# Substitutions in a minibinder against NudI

The target is the nucleoside triphosphatase NudI from the Parcubacteria group.

Target sequence: MKTRVIVSAIIENDKGEILFGRQKPGRGVYLDKWHIPGGGVEENERIEEALRREIKEETGLQVKDIEPITFSDDVTNRLKDEKTEEIHMVFLDFRCKAVGSKTSAADDIENLRWVAKTEIKDLELPPPSQKLFRKLGWIK

Starting binder sequence: SLEEKLQEAFLKALKKAVKEETGEEEKYTAEEVEEIRKYAAKIVGILMKEFGGDAKKIEKQLVKLAKSAARHGSLEILFMN

All structures and binding effects described here are computed predictions, not measurements.

## Design 1

In the starting binder, which is the initial reference, changing leucine 65 to phenylalanine, isoleucine 77 to serine and phenylalanine 79 to leucine sharply reduces predicted binding. Originally, Leu65 lies against target Asn77, Arg78 and Leu79, Ile77 against target Met89, and Phe79 against target Leu79. The variant cannot be placed reliably on the target, so disruption of this packing is only an inference.

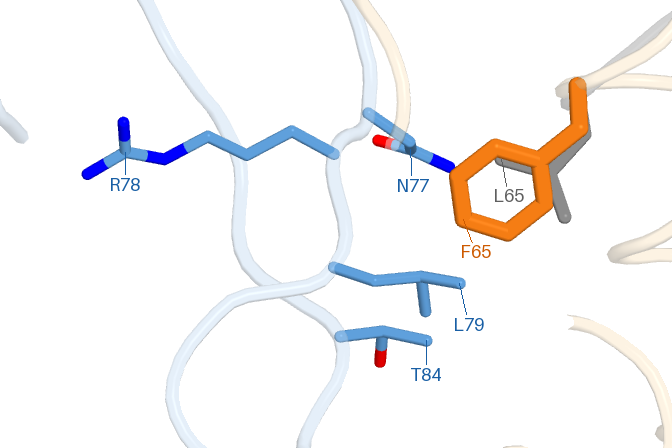
Leucine 65 (gray) to phenylalanine (orange), with target Asn77, Arg78, Leu79 and Thr84 in blue. Throughout, dashed lines are the polar contacts of just the one model drawn; only those that persist from model to model count as bonds in the text.

## Design 2

Should the binder carry serine 74 to aspartate and methionine 80 to leucine, its affinity is expected to fall. Position 74 only grazes the target either way. Leu80 keeps the contact with target Met89 but loses Arg4 and Ile6, while binder Glu50 loses its hydrogen bonds to target Thr84. Either substitution could be responsible.

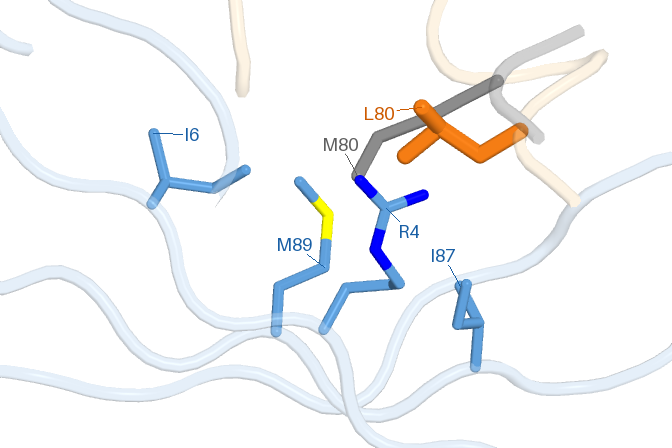
Methionine 80 to leucine, with target Arg4, Ile6, Ile87 and Met89.

## Design 3

The pair isoleucine 43 to alanine and glutamate 50 to arginine is predicted to outperform the reference. The smaller Ala43 largely withdraws from target Leu79, which binder Leu47 now meets. Arg50 exchanges contacts with target Lys83 and Thr84 for packing against Glu82, an acidic neighbor that may suit a positive side chain better. Both substitutions carry forward into the new reference.

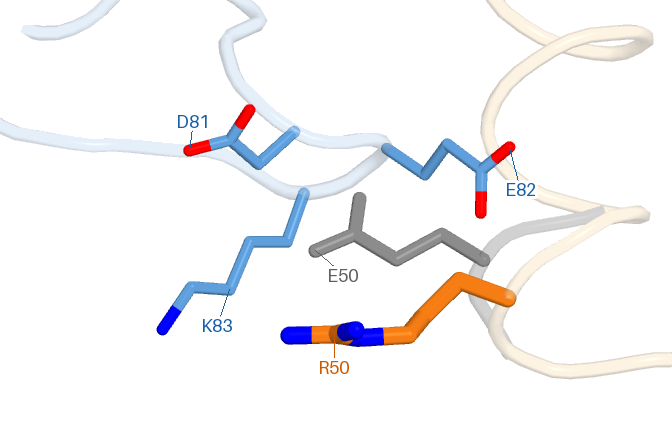
Glutamate 50 to arginine, with the old binder overlaid on the new pose beside target Asp81, Glu82 and Lys83.

## Design 4

The computed effect of arginine 50 to tyrosine, lysine 64 to asparagine and glycine 73 to valine on binding is strongly negative. Tyr50 still meets target Glu82, but the shorter Asn64 scarcely reaches target Asn77. Val73 presses against target Tyr30, Pro126 and Pro128, and binder Leu75 loses its backbone hydrogen bond to target Arg27. A branched side chain may distort the glycine's loop.

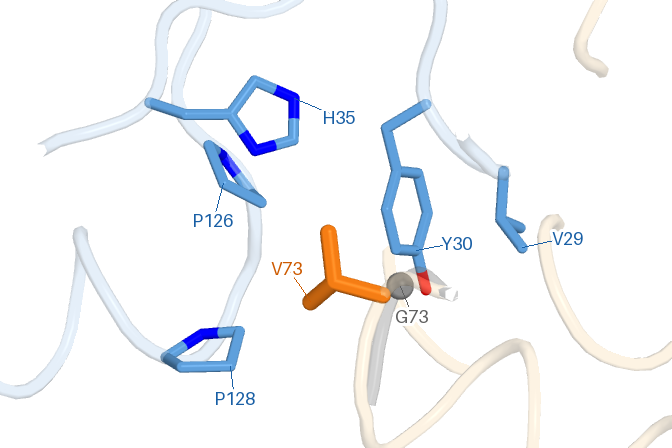
Glycine 73 to valine, with target Tyr30, Pro126 and Pro128.

## Design 5

In this binder, glutamate 31 to leucine with leucine 65 to tyrosine greatly reduces modelled binding. Position 31 makes little contact in either form. Tyr65 hydrogen-bonds to target Thr84, but binder Gln61 loses its bond to that residue's backbone and binder Arg50 leaves target Glu82. The ring may be too bulky for this site.

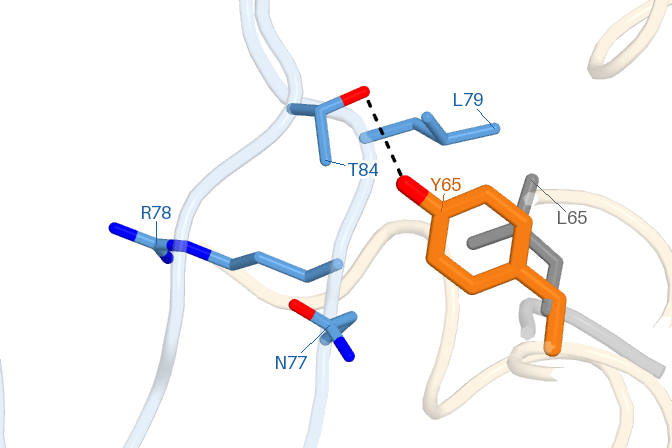
Leucine 65 to tyrosine, with target Asn77, Arg78, Leu79 and Thr84.

## Design 6

Should the binder carry alanine 43 to valine, isoleucine 77 to valine and asparagine 81 to histidine, its predicted affinity falls steeply. Val43 regains packing against target Leu79, Val77 still touches target Met89, and His81 keeps the backbone hydrogen bond to target Arg4. These contacts do not explain the decline.

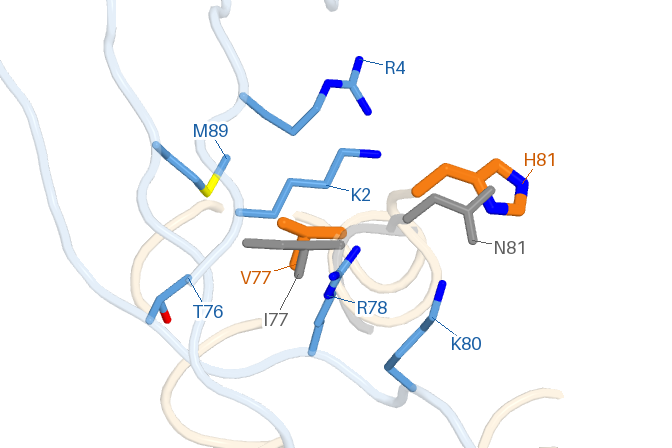
Asparagine 81 to histidine and isoleucine 77 to valine, with target Lys2, Arg4, Arg78 and Met89.

## Design 7

The set leucine 47 to lysine, arginine 50 to tyrosine and phenylalanine 79 to leucine is predicted to underperform the reference by a wide margin. Lys47 trades packing against target Leu79 and Lys83 for a hydrogen bond to Thr84, while Tyr50 stays on target Glu82. Binder residue 79 also draws away from target Leu79, so poorer hydrophobic cover of that leucine is a plausible cost.

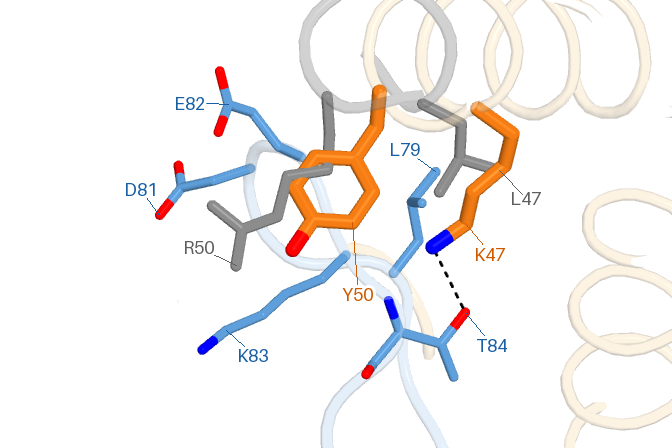
Leucine 47 to lysine and arginine 50 to tyrosine, with target Leu79, Glu82, Lys83 and Thr84.

## Design 8

The predicted effect of threonine 22 to valine, glutamate 32 to tyrosine and arginine 71 to isoleucine on binding is negative. Val22 preserves contacts with target Tyr30 and Pro127, and Tyr32 adds one with target Gly28. Uncharged Ile71 cannot keep the salt bridge to target Asp74, a loss that may outweigh the added packing.

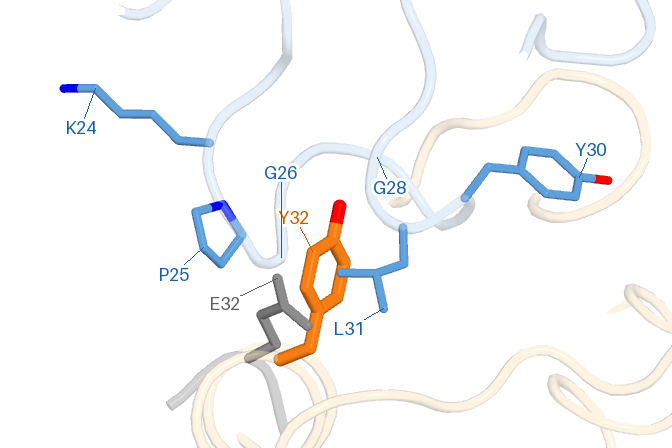
Glutamate 32 to tyrosine, with target Pro25, Gly28 and Leu31.

## Design 9

In this binder, glutamine 61 to alanine with methionine 80 to leucine reduces computed binding. Ala61 lacks the amide that hydrogen-bonds to target Thr84. Leu80 retains target Ile87 but no longer reaches Arg4 or Met89. Either loss could contribute.

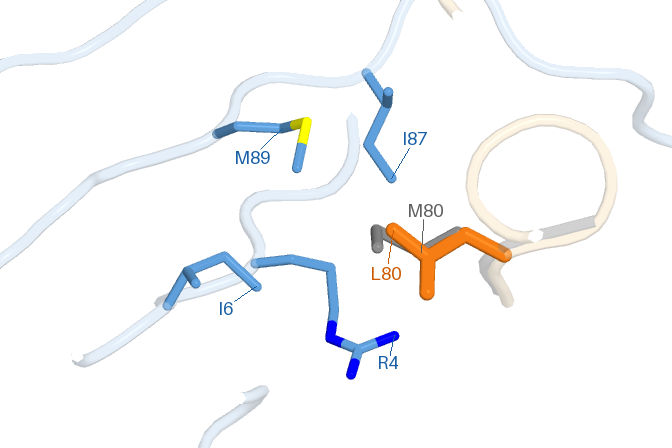
Methionine 80 to leucine, beside target Arg4, Ile6, Ile87 and Met89.

## Design 10

Should the binder carry tyrosine 39 to valine, arginine 50 to glutamine and methionine 80 to leucine, its affinity is expected to rise. Val39 still touches target Gly26, without the tyrosine's hydrogen bond. Gln50 spans target Glu82 and Lys83, and Leu80 again rests on target Ile87. Binder Leu75 gains target Gly26 and Gly28, and binder Tyr28 gains target Leu31, suggesting that the smaller valine lets this target loop settle closer.

All three substitutions carry forward into the new reference. Because Leu80 also appears in two poorer designs, it cannot be assumed to help by itself.

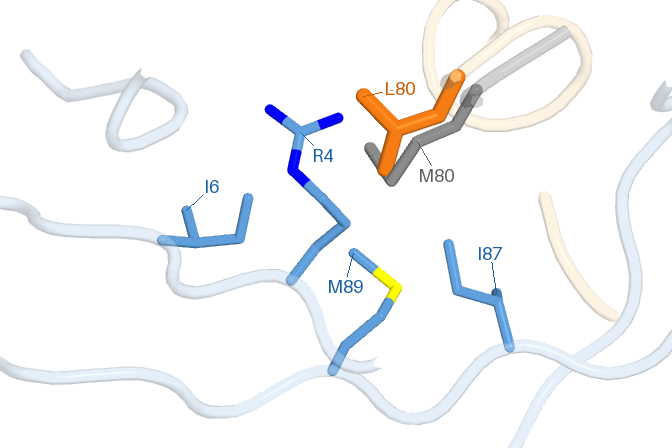
Methionine 80 to leucine, shown with target Arg4, Ile6, Ile87 and Met89.

## Design 11

The set leucine 14 to phenylalanine, glutamate 26 to phenylalanine and glutamate 35 to leucine falls far short of the reference in predicted binding. Phe14 stays on target Val29, and residue 35 shifts from target Pro25 to Gly26. Phe26 removes a like-charge pairing with target Asp32 and lies against Tyr30 and Lys33. However, binder Tyr28 loses its hydrogen bond to the target Val29 backbone, which the added hydrophobic surface may not repay.

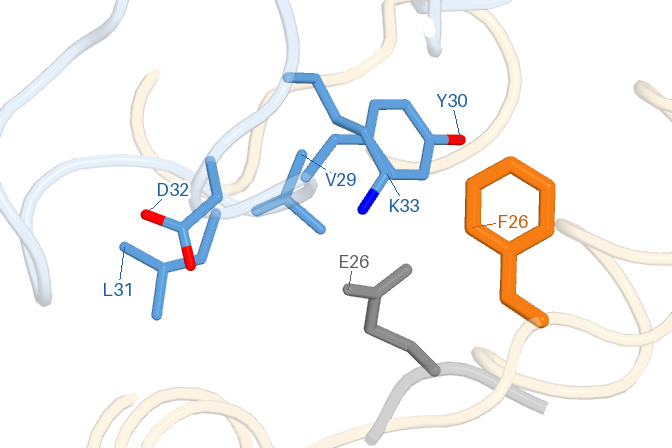
Glutamate 26 to phenylalanine, with target Tyr30, Asp32 and Lys33.

## Design 12

The modelled effect of glutamate 32 to methionine, glutamine 61 to histidine and glycine 73 to leucine on binding is strongly negative. Met32 loses target Pro25, and His61 touches target Thr84 without the former hydrogen bond. Leu73 reaches target Tyr30, Pro126 and Pro127, but both it and binder Tyr28 lose their bonds to the target Val29 backbone. This again suggests crowding at position 73.

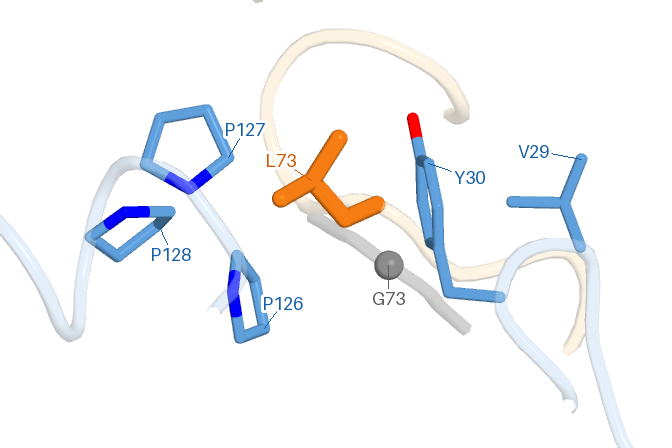
Glycine 73 to leucine, with target Val29, Tyr30, Pro126 and Pro127.

## Design 13

In this binder, lysine 64 to arginine with leucine 75 to glutamine greatly weakens predicted binding. Arg64 replaces packing against target Asn77 with a hydrogen bond. Gln75 loses contact with target Gly26 and Val29, along with the backbone bond to Arg27. A polar amide probably fits this loop less well than leucine does.

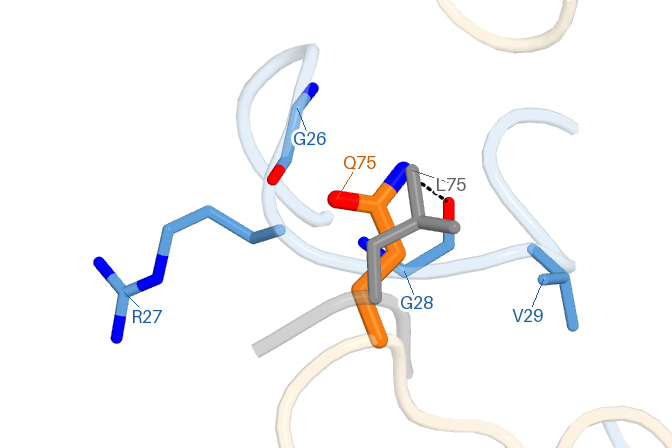
Leucine 75 to glutamine, with target Gly26, Arg27, Gly28 and Val29.

## Design 14

Should the binder carry glutamate 26 to threonine and tyrosine 28 to arginine, its computed affinity drops sharply. Thr26 removes the negative charge near target Asp32. Arg28 keeps the hydrogen bond to target Val29 but loses packing against Leu31, so the tyrosine ring may matter beyond the bond it supports.

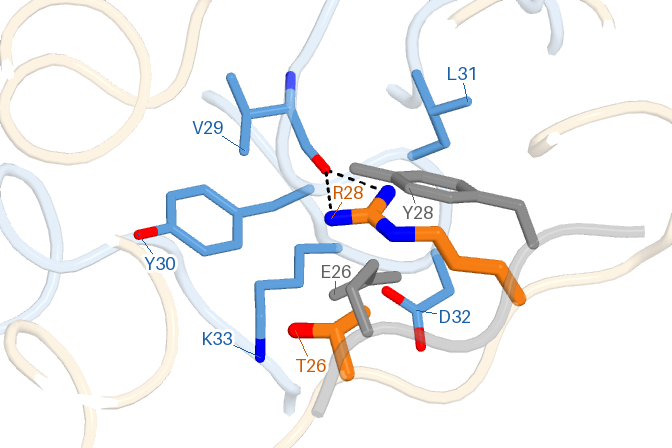
Glutamate 26 to threonine and tyrosine 28 to arginine, with target Val29, Leu31 and Asp32.

## Design 15

The pair glutamate 76 to serine and leucine 78 to tyrosine is predicted to perform far below the reference. Ser76 replaces the salt bridge to target Arg27 with a backbone hydrogen bond. Tyr78 adds packing against target Thr76 and Arg78, but binder Phe79 leaves target Leu79 and binder Leu80 loses its backbone bond to target Arg78. Both the missing charge and the disturbed neighbors may contribute.

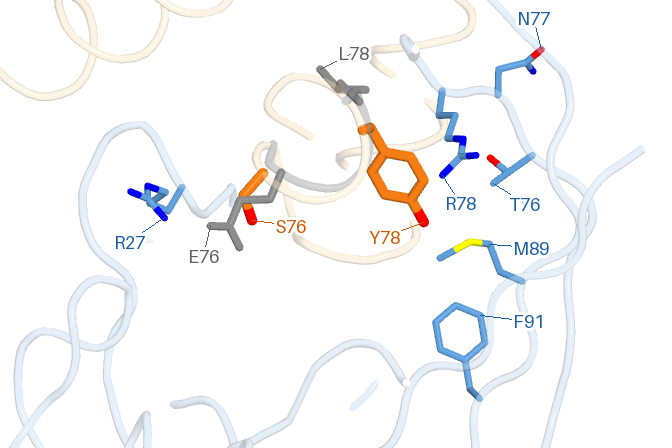
Leucine 78 to tyrosine and glutamate 76 to serine, with target Arg27, Thr76 and Arg78.

## Design 16

The expected effect of glutamine 61 to asparagine and glycine 73 to valine on binding is strongly negative. The shorter Asn61 touches target Thr84 but loses the hydrogen bond. Val73 meets target Tyr30, Pro126 and Pro128 while giving up the backbone bond to Val29, consistent with there being little room for a side chain.

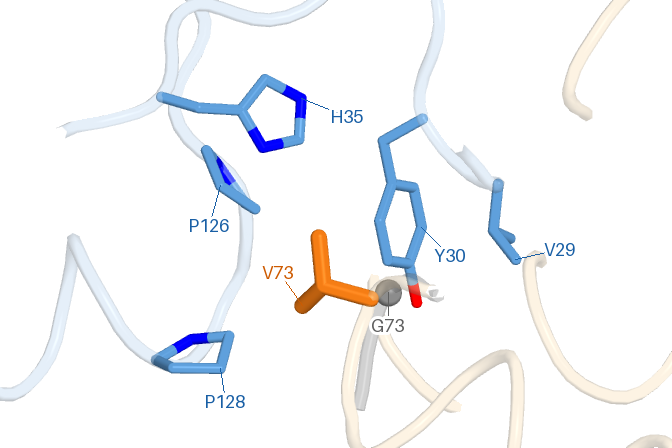
Glycine 73 to valine, with target Val29, Tyr30, Pro126 and Pro128.

## The best design and what the target favors

Design 10 is the best overall, with far better predicted binding than the start. Its net substitutions are tyrosine 39 to valine, isoleucine 43 to alanine, glutamate 50 to glutamine and methionine 80 to leucine.

Final binder sequence: SLEEKLQEAFLKALKKAVKEETGEEEKYTAEEVEEIRKVAAKAVGILMKQFGGDAKKIEKQLVKLAKSAARHGSLEILFLN

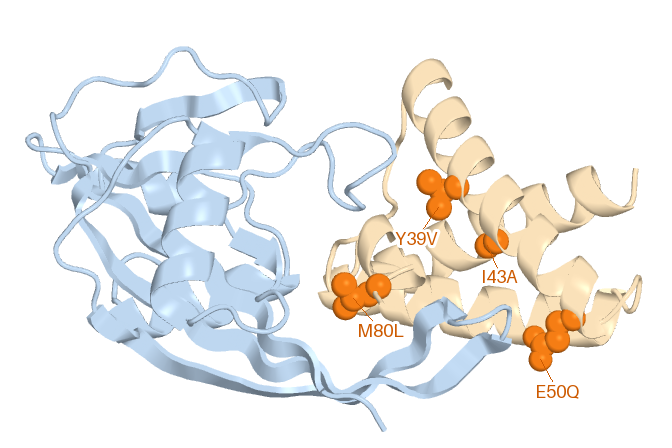
The final complex, with the target pale blue, the binder pale orange and side chains that differ from the start as orange spheres.

Every design combines substitutions, so preferences at single positions are inferences. Along the target loop from Pro25 to Leu31, the predictions favor a close fit: binder Gly73 for backbone pairing, hydrophobic Leu75, and Tyr28 for both ring packing and a hydrogen bond. Around target Leu79 they favor nonpolar cover from binder Ile46, Leu47, Leu65 and Phe79, with binder Ile77 and Leu80 on target Met89 and Ile87.

The favored polar contacts join binder Arg71 and His72 to target Asp74, binder Glu76 to target Arg27, and binder Gln61 to target Thr84. The predicted gains accompany smaller side chains at binder positions 39 and 43 and a nonacidic residue at 50, beside target Glu82.

The predictions disfavor designs with bulk at binder position 73, aromatic rings at 65 or 78, polar replacements at 47, 75 or 77, or the loss of either salt bridge. On this target, new contacts seldom appear to make up for disturbed backbone hydrogen bonds and lost hydrophobic packing.